# Editing a nanobody against a DUF3795 protein

The target was a DUF3795 domain-containing protein from Desulfosporosinus.

Target sequence: MEEIAFCGNNCTMCPRYTATVSGDILRLKAVAELWYRLGYRDTIVSTDKIMCYGCPSSSFCRYEIQQCASEKRVNNCGSCKEYPCYLMIKCFEQTQKYAESLKWKCTEKEYRCLEIAFFSKKENLDSANN

Starting nanobody, numbered sequentially along the chain: QVQLVESGGGLVQAGGSLRLSCAASGRTFSIYRMGWFRQAPGKEREIVGAINWIRGYTYYADSVRGRVTISRDYAQNTVYLQMNSLKPEDTAVYYCAASEGPLSDEGESGNFYDYWGQGTQVTVSS

This is the structural model for those sequences.
């Protein structure tokens, strides 16, 4: 089942989410190493710091979208009356910067996973908005 | 086009308190988030905490949780880091940083901050 997160990410293709739900500690360690290599973290963090159970049950959201979406009771930002709001426009801008910068830091296979998981927010949300 | 200047560093005894300030100037209307980072000798830089400039939401690293508070004076374009119950391991150069956009959905690294201050030394003696 493909699930689009509040912000438009595809959690079913997210390395953190998929490693977490697999229960495989070695996959979680590999994600922690990848996140360090990509520059998402300044160190290789412990596996408990890389776990992610998805937006409804997740801890802190770096975009702060989880709080907003929960308050507005929308399935994702594409269903919000204010879409595309200022916050989502800024998220799309940051996503483009990361996508351009990360091509050099990962393999083509890794990049394709990231592209589906993180770099397709606008497309996913536009589809939801119809 | 944002300049950040830290102040308030110094020498303090273990158990003591210290308040750091970071004054922002320039195109401050573009700031989305402000962060405090630190780097101890021989260690990698690490986040201490951050504050959403507009909404005021705060984040604190586990190593300092319960001992620090980040606040802002929106009118003065200044962010503060109040540190209490200081320990020798808090000894580091402390940096203020600012980001014009929301961080990446995964970003906890300084790589996602656009502007940096020069740093201020905090030394905690035993």
């Amino acid at each position: 089942m493909e699930e689009i997160a509040f912000c438009g990410n595809n959690c079913t293709m997210c390395p953190r989410y998929t490693a977490t739900v697999s229960g495989d500690i070695l996959r979680l360690k590999a994600v922690a190493e990848l996140w360090y290599r990509l520059g998402y973290r300044d160190t290789i963090v412990s596996t408990d710091k890389i776990m992610c159970y998805g937006c409804p049950s997740s801890s802190f959201c770096r975009y702060e979208i989880q709080q907003c979406a929960s308050e507005k009771r929308v399935n994702n930002c594409g269903s919000c009356k204010e879409y595309p709001c200022y916050l989502m426009i800024k998220c799309f801008e940051q996503t483009q910067k990361y996508a351009e910068s990360l091509k050099w830091k990962c393999t083509e296979k890794e990049y394709r996973c990231l592209e589906i998981a993180f770099f397709s927010k606008k497309e996913n949300l536009d589809s939801a908005n119809n | 086009q944002v300049q950040l200047v830290e102040s308030g560093g110094g020498l303090v005894q273990a158990g003591g308190s210290l308040r750091l300030s970071c004054a922002a100037s320039g195109r401050t209307f573009s700031i989305y988030r402000m962060g405090w980072f630190r780097q101890a000798p021989g260690k990698e830089r690490e986040i201490v905490g951050a504050i959403n400039w507009i909404r005021g939401y705060t984040y604190y690293a586990d190593s300092v949780r319960g001992r620090v508070t980040i606040s802002r004076d929106y009118a003065q374009n200044t962010v503060y880091l109040q540190m209490n119950s200081l320990k020798p391991e808090d000894t580091a150069v402390y940096y203020c940083a600012a980001s014009e956009g929301p961080l990446s959905d995964e970003g906890e690294s300084g790589n996602f901050y656009d502007y940096w201050g020069q740093g201020t030394q905090v030394t905690v003696s035993s």

All structures described here were computer models, and the binding outcomes were predicted from them rather than measured.

## Step 1: S109->A

S109->A left predicted affinity about the same, so the starting design remained the baseline. In the binder's CDR3 loop, serine had hydrogen-bonded to target D42 and the backbone of G39. Alanine lost those bonds but rested against target R41 and D42 and paired its backbone with that of Y40, apparently an even trade.

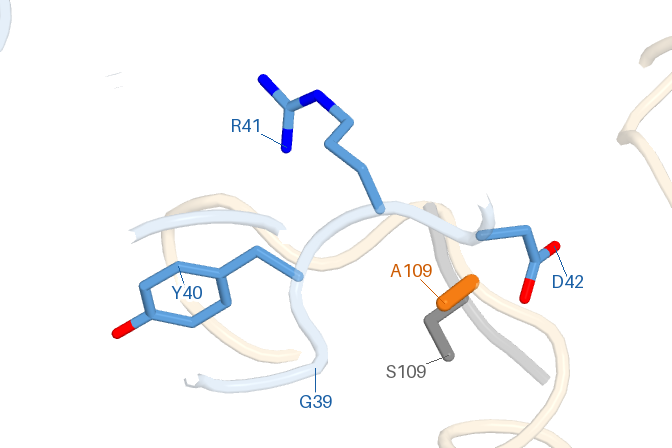
S109->A, with the old side chain gray, the new one orange, and target G39, Y40, R41 and D42 blue. Here and below, any dashes link polar atoms that lie close in one sampled model; a bond that most other predictions lack is treated as absent in the text.

## Step 2: S104->R

S104->R ranked level with the baseline and was not kept. This CDR3 serine lay against target Y98, and arginine reached target Y40 as well. Touching another aromatic ring brought no evident benefit.

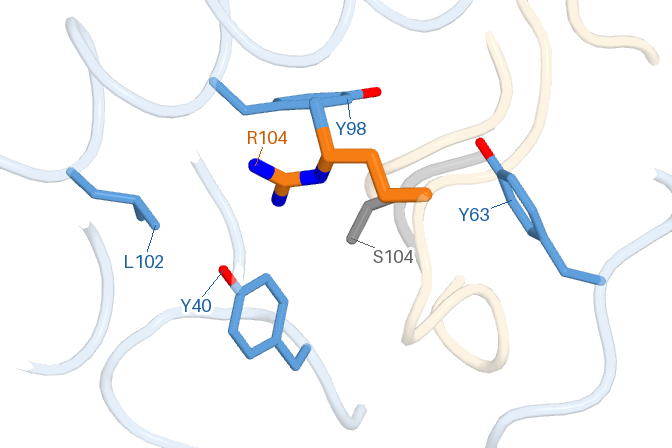
S104->R with target Y40, Y63, Y98 and L102.

## Step 3: G107->E

G107->E was predicted to bind better and became the baseline. Both residues only grazed the target near Y40 and R41, so direct contacts at this CDR3 position did not explain the gain. Elsewhere, binder E44 gained a hydrogen bond to target Y36 and binder R45 a salt bridge to target D42, while other contacts lapsed. Replacing flexible glycine may have changed how the loop settled.

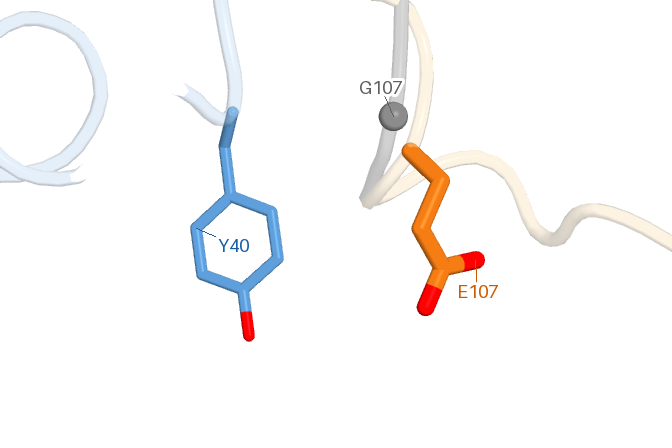
G107->E beside target Y40.

## Step 4: P102->S

With P102->S, predicted affinity fell, and proline stayed. Its ring in CDR3 had nestled against L87, K90 and C91 on a target helix, whereas serine reached only C91. The small polar side chain probably covered this largely nonpolar patch less well.

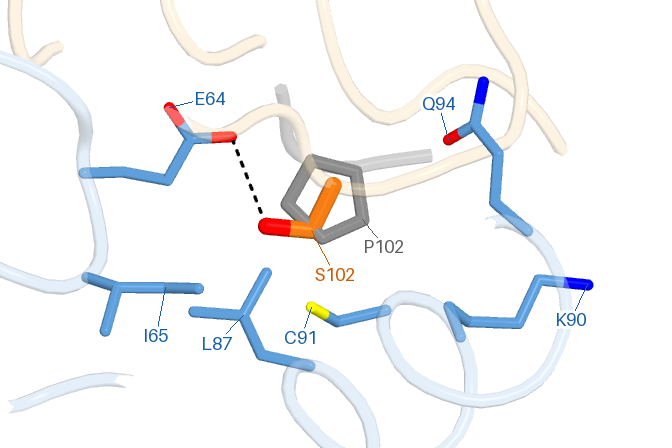
P102->S with target residues including L87, K90, C91 and Q94.

## Step 5: R55->K

R55->K made little difference to predicted affinity and was set aside. The CDR2 arginine had touched target E64 and C68 and formed a salt bridge with E71; lysine merely brushed C68. New hydrogen bonds from binder N52 to target E64 and from binder Y57 to target E71 may have compensated.

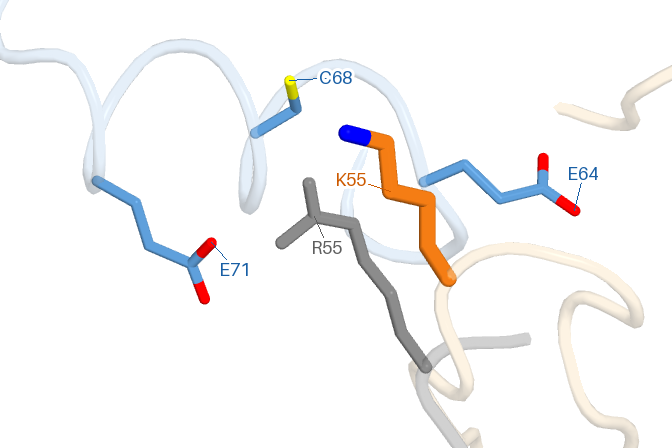
R55->K with target E64, C68 and E71.

## Step 6: Y32->L

Y32->L was expected to enhance affinity and joined E107 in the baseline. In CDR1, leucine kept tyrosine's contacts with target Y86 and K90, though not L87. Binder R33 gained a hydrogen bond to target Q94, and binder Y57 one to target E71. The smaller hydrophobic side chain may have let its neighbors sit more favorably.

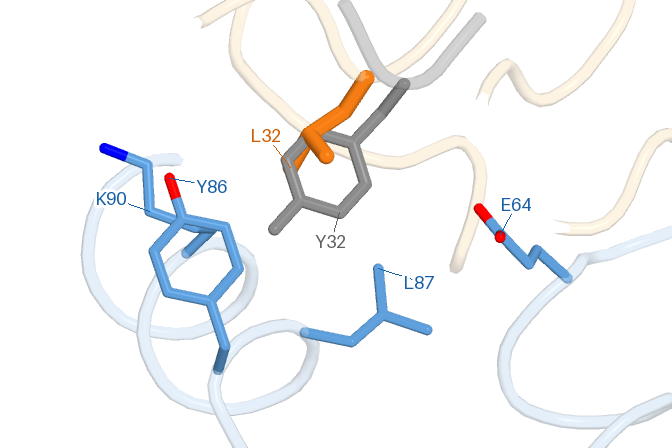
Y32->L with target E64, Y86, L87 and K90.

## Step 7: E106->D

E106->D was predicted to bind about as well, and the baseline stood. The CDR3 glutamate had reached among target W35, Y40 and F118, hydrogen-bonding to W35 and forming salt bridges with R16 and R41. The shorter aspartate retained only the R16 salt bridge and a backbone hydrogen bond to R41, suggesting that charge mattered more than reach.

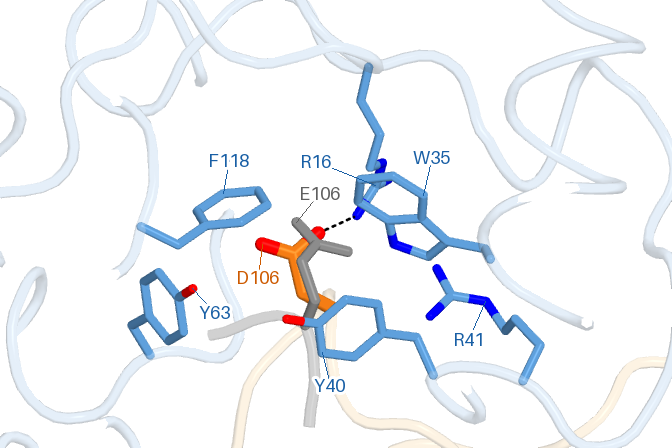
E106->D with target residues including R16, W35, Y40 and R41.

## Step 8: R33->Y

R33->Y ranked lower and was dropped. The CDR1 arginine's hydrogen bond to target Q94 disappeared, tyrosine scarcely met target E64, and the binder shifted. A rigid ring probably could not replace a long, flexible hydrogen-bond donor.

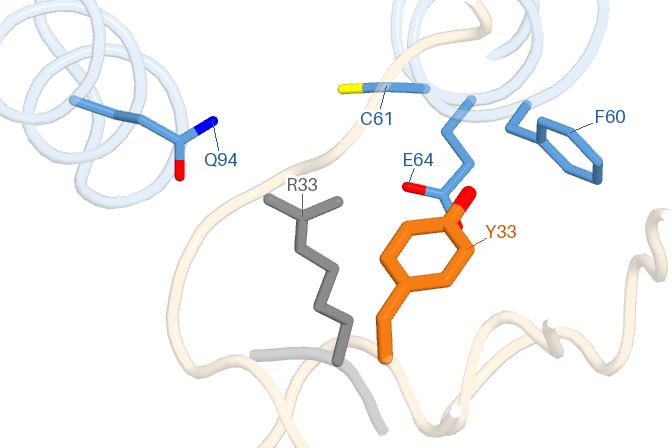
R33->Y with target F60, C61, E64 and Q94.

## Step 9: N52->S + I54->F + T58->A + N111->L

Predicted affinity rose with N52->S + I54->F + T58->A + N111->L, and all four entered the baseline. In CDR2, S52 added a hydrogen bond to target E64, F54 skimmed that residue, and A58 made no lasting contact. In CDR3, L111 exchanged asparagine's hydrogen bond to target G39 for packing against G39 and Y98, plus a backbone hydrogen bond to Y98. Leucine plausibly suited that aromatic surface, but no single edit could be credited.

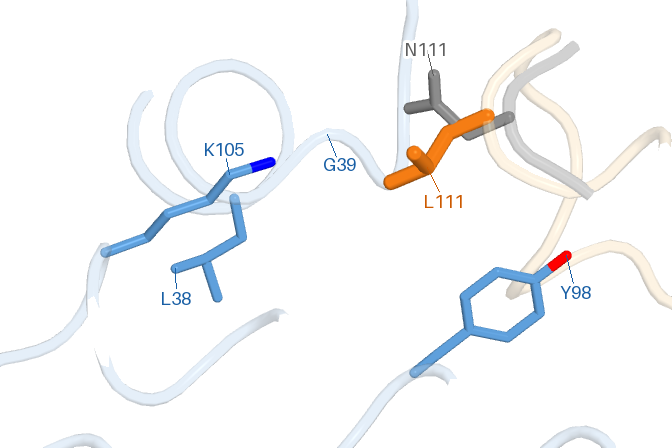
N111->L with target L38, G39, Y98 and K105.

## Step 10: S52->V

S52->V was predicted to bind more tightly and was carried forward. Valine stayed against target E64 without serine's hydrogen bond. Meanwhile, binder L32 picked up target Y86 and L87, and binder R33 regained its bond to target Q94. Shape may have counted for more than polarity at this CDR2 position.

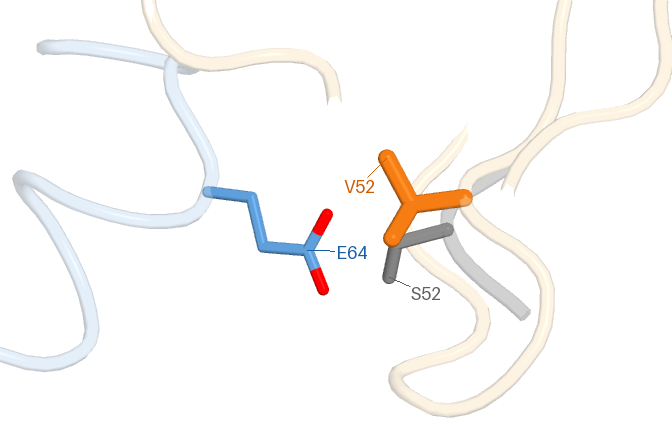
S52->V beside target E64.

## Step 11: S109->Y

S109->Y was predicted to bind far worse and was discarded. Serine had held CDR3 against a target loop, hydrogen-bonding to the backbones of G39 and Y40 and touching R41. Tyrosine kept only a glancing contact with Y40, probably because its ring was too large to fit.

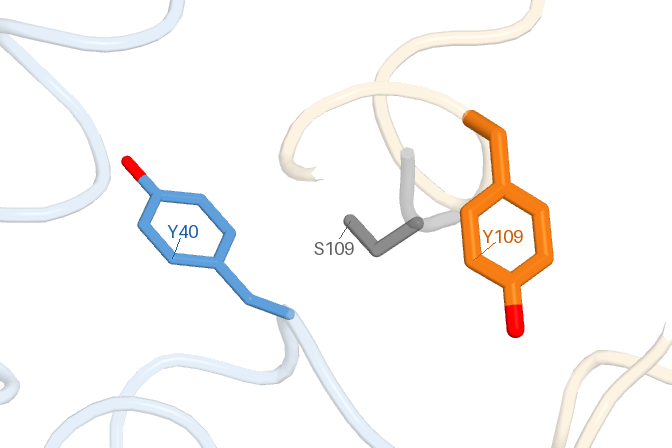
S109->Y near target Y40, with the old binder laid onto the new pose.

## Step 12: S109->E

S109->E ranked far lower, and serine again stayed. The variant could not be placed reliably on the target, so its contacts were unknown. Since alanine had been tolerated earlier and tyrosine had not, crowding was a plausible cause, perhaps compounded by repulsion from target D42.

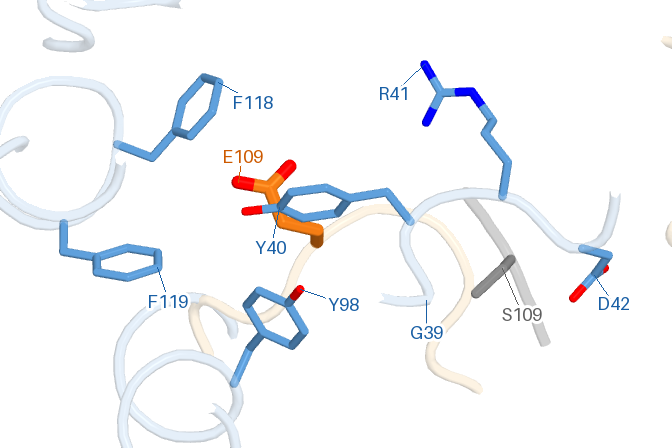
S109->E laid onto the earlier design's pose, with target residues including G39, Y40, R41 and D42.

## Step 13: S30->D + L32->V + R33->L + S99->Y

S30->D + L32->V + R33->L + S99->Y was expected to reduce affinity greatly and was rejected. In the baseline, S30 in CDR1 and S99 in CDR3 hardly met the target, while binder L32 and R33 engaged its helix from Y86 to Q94. Leucine could not supply arginine's side-chain hydrogen bond, but with four edits and no dependable model of the complex, the cause remained open.

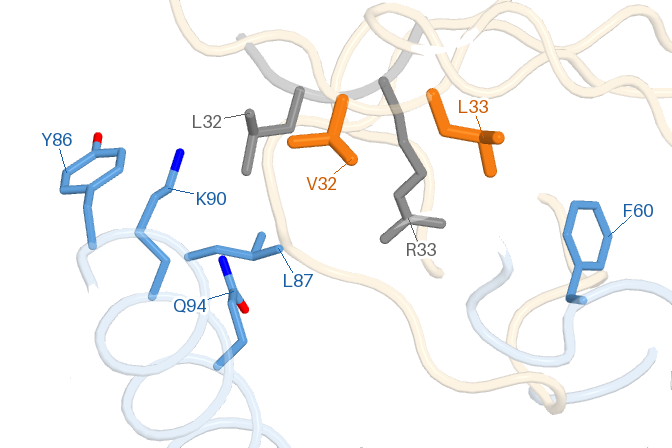
L32->V + R33->L with target F60, Y86, L87, K90 and Q94.

## Step 14: E107->V

E107->V was predicted to bind more weakly, so glutamate remained. By now this CDR3 residue lay against target Q94 and hydrogen-bonded to T95. Valine preserved the Q94 contact but lost the bond, suggesting that a polar tip was useful here.

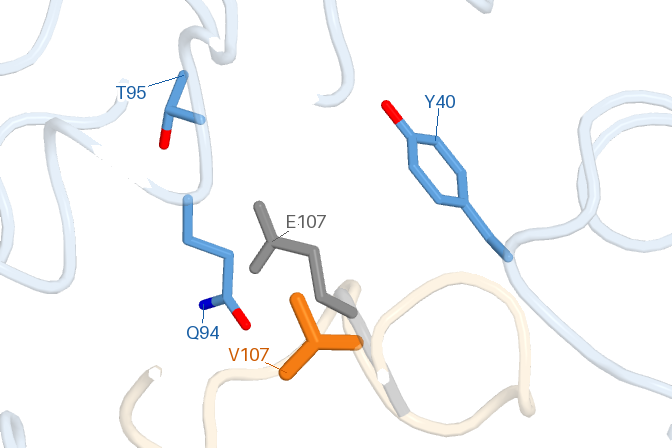
E107->V with target Y40, Q94 and T95.

## Step 15: S30->Q + Y59->G + D105->L + E106->Q

Predicted affinity fell steeply with S30->Q + Y59->G + D105->L + E106->Q, and none was kept. In CDR3, L105 lost aspartate's hydrogen bond to target N9 and salt bridge to K121. Binder Q106 still hydrogen-bonded to target R16 and W35 but formed no salt bridges. Binder Q30 stayed peripheral, and G59 in CDR2 gave up tyrosine's packing against target R62. Removing two acids from a basic patch was a likely cause, though not tested alone.

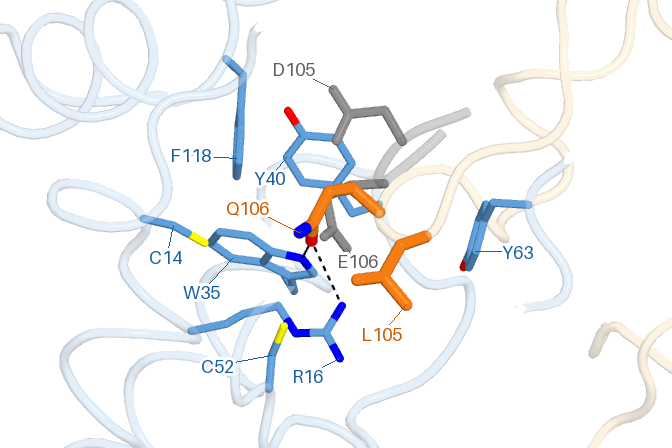
D105->L + E106->Q with target residues including R16, W35, Y40 and Y63.

## Step 16: V52->T + E106->T + G110->S + L111->K

V52->T + E106->T + G110->S + L111->K was predicted to bind worse, leaving the baseline unchanged. Binder T52 still touched target E64, and binder S110 added a hydrogen bond to target D42. However, binder T106 lacked the salt bridges to target R16 and R41, and binder K111 lost contact with target Y98. Either CDR3 loss could have contributed.

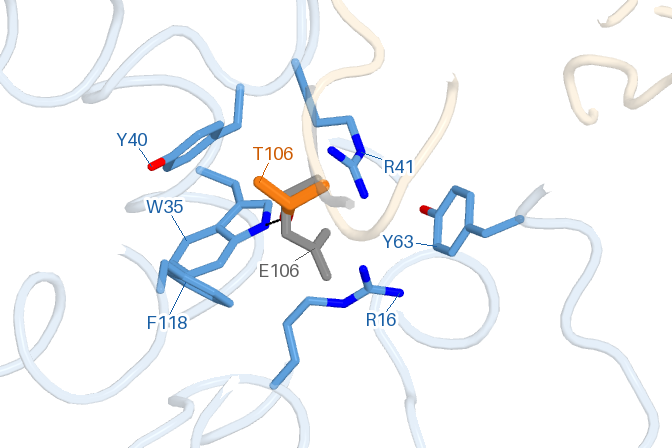
E106->T with target residues including R16, W35, Y40 and R41.

## Step 17: S104->G + E108->G + S109->A + L111->R

S104->G + E108->G + S109->A + L111->R ranked much lower and was not adopted. Within CDR3, G104 lost serine's contacts with target I65, Q66 and C91, and G108 lost the salt bridges to target R41 and R62. Binder A109 no longer hydrogen-bonded to the target backbone, and binder R111 brought positive charge near target K105. The binder shifted, perhaps because two new glycines loosened the loop, but the effects could not be separated.

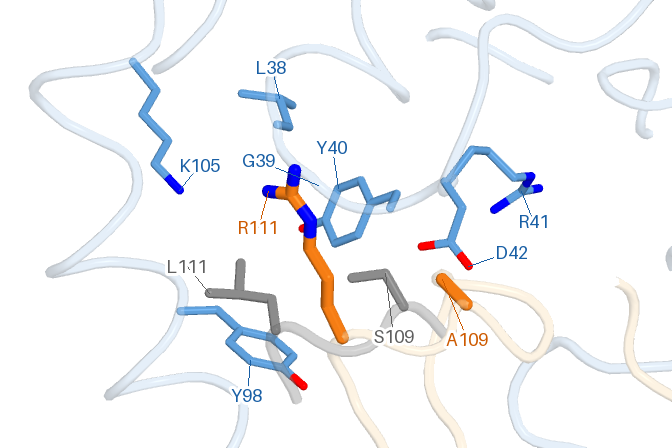
S109->A + L111->R with target residues including G39, Y40, R41, Y98 and K105.

## The resulting design: Y32->L + N52->V + I54->F + T58->A + G107->E + N111->L

The best design was the baseline from step 10. It was predicted to bind far better than the starting nanobody, and its interface was modeled with confidence.

Final sequence: QVQLVESGGGLVQAGGSLRLSCAASGRTFSILRMGWFRQAPGKEREIVGAIVWFRGYAYYADSVRGRVTISRDYAQNTVYLQMNSLKPEDTAVYYCAASEGPLSDEEESGLFYDYWGQGTQVTVSS

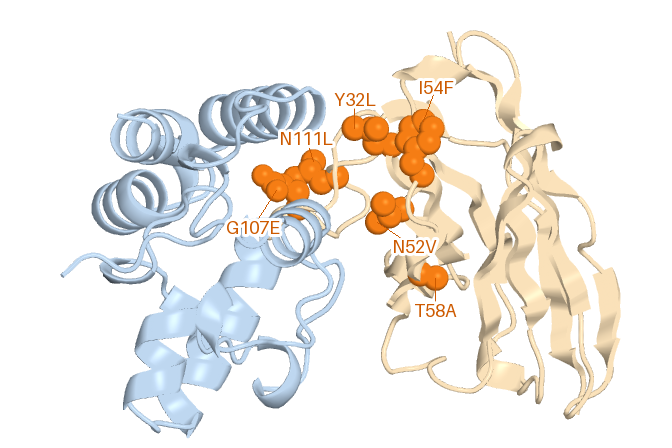
The final complex, with the target pale blue, the binder pale orange, and side chains that differ from the start as orange spheres.

The predictions favored an interface carried by an acidic CDR3, with binder D105 facing target K121, E106 facing target R16 and R41, and E108 facing target R41 and R62. Aspartate also served at 106. Glutamate was preferred to glycine or valine at 107, and position 109 called for a small side chain against the target's G39 to D42 loop.

Around that core, the favored design placed hydrophobic binder residues on target helices: L32 and P102 near target K90, V52 on target E64, and L111 and F112 on target Y98. Binder R33 supplied a hydrogen bond to target Q94. The predictions argued against tyrosine or glutamate at 109, serine at 102 and tyrosine at 33. On the less certain evidence of combined edits, they also disfavored removing the CDR3 acids or putting a positive charge at 111.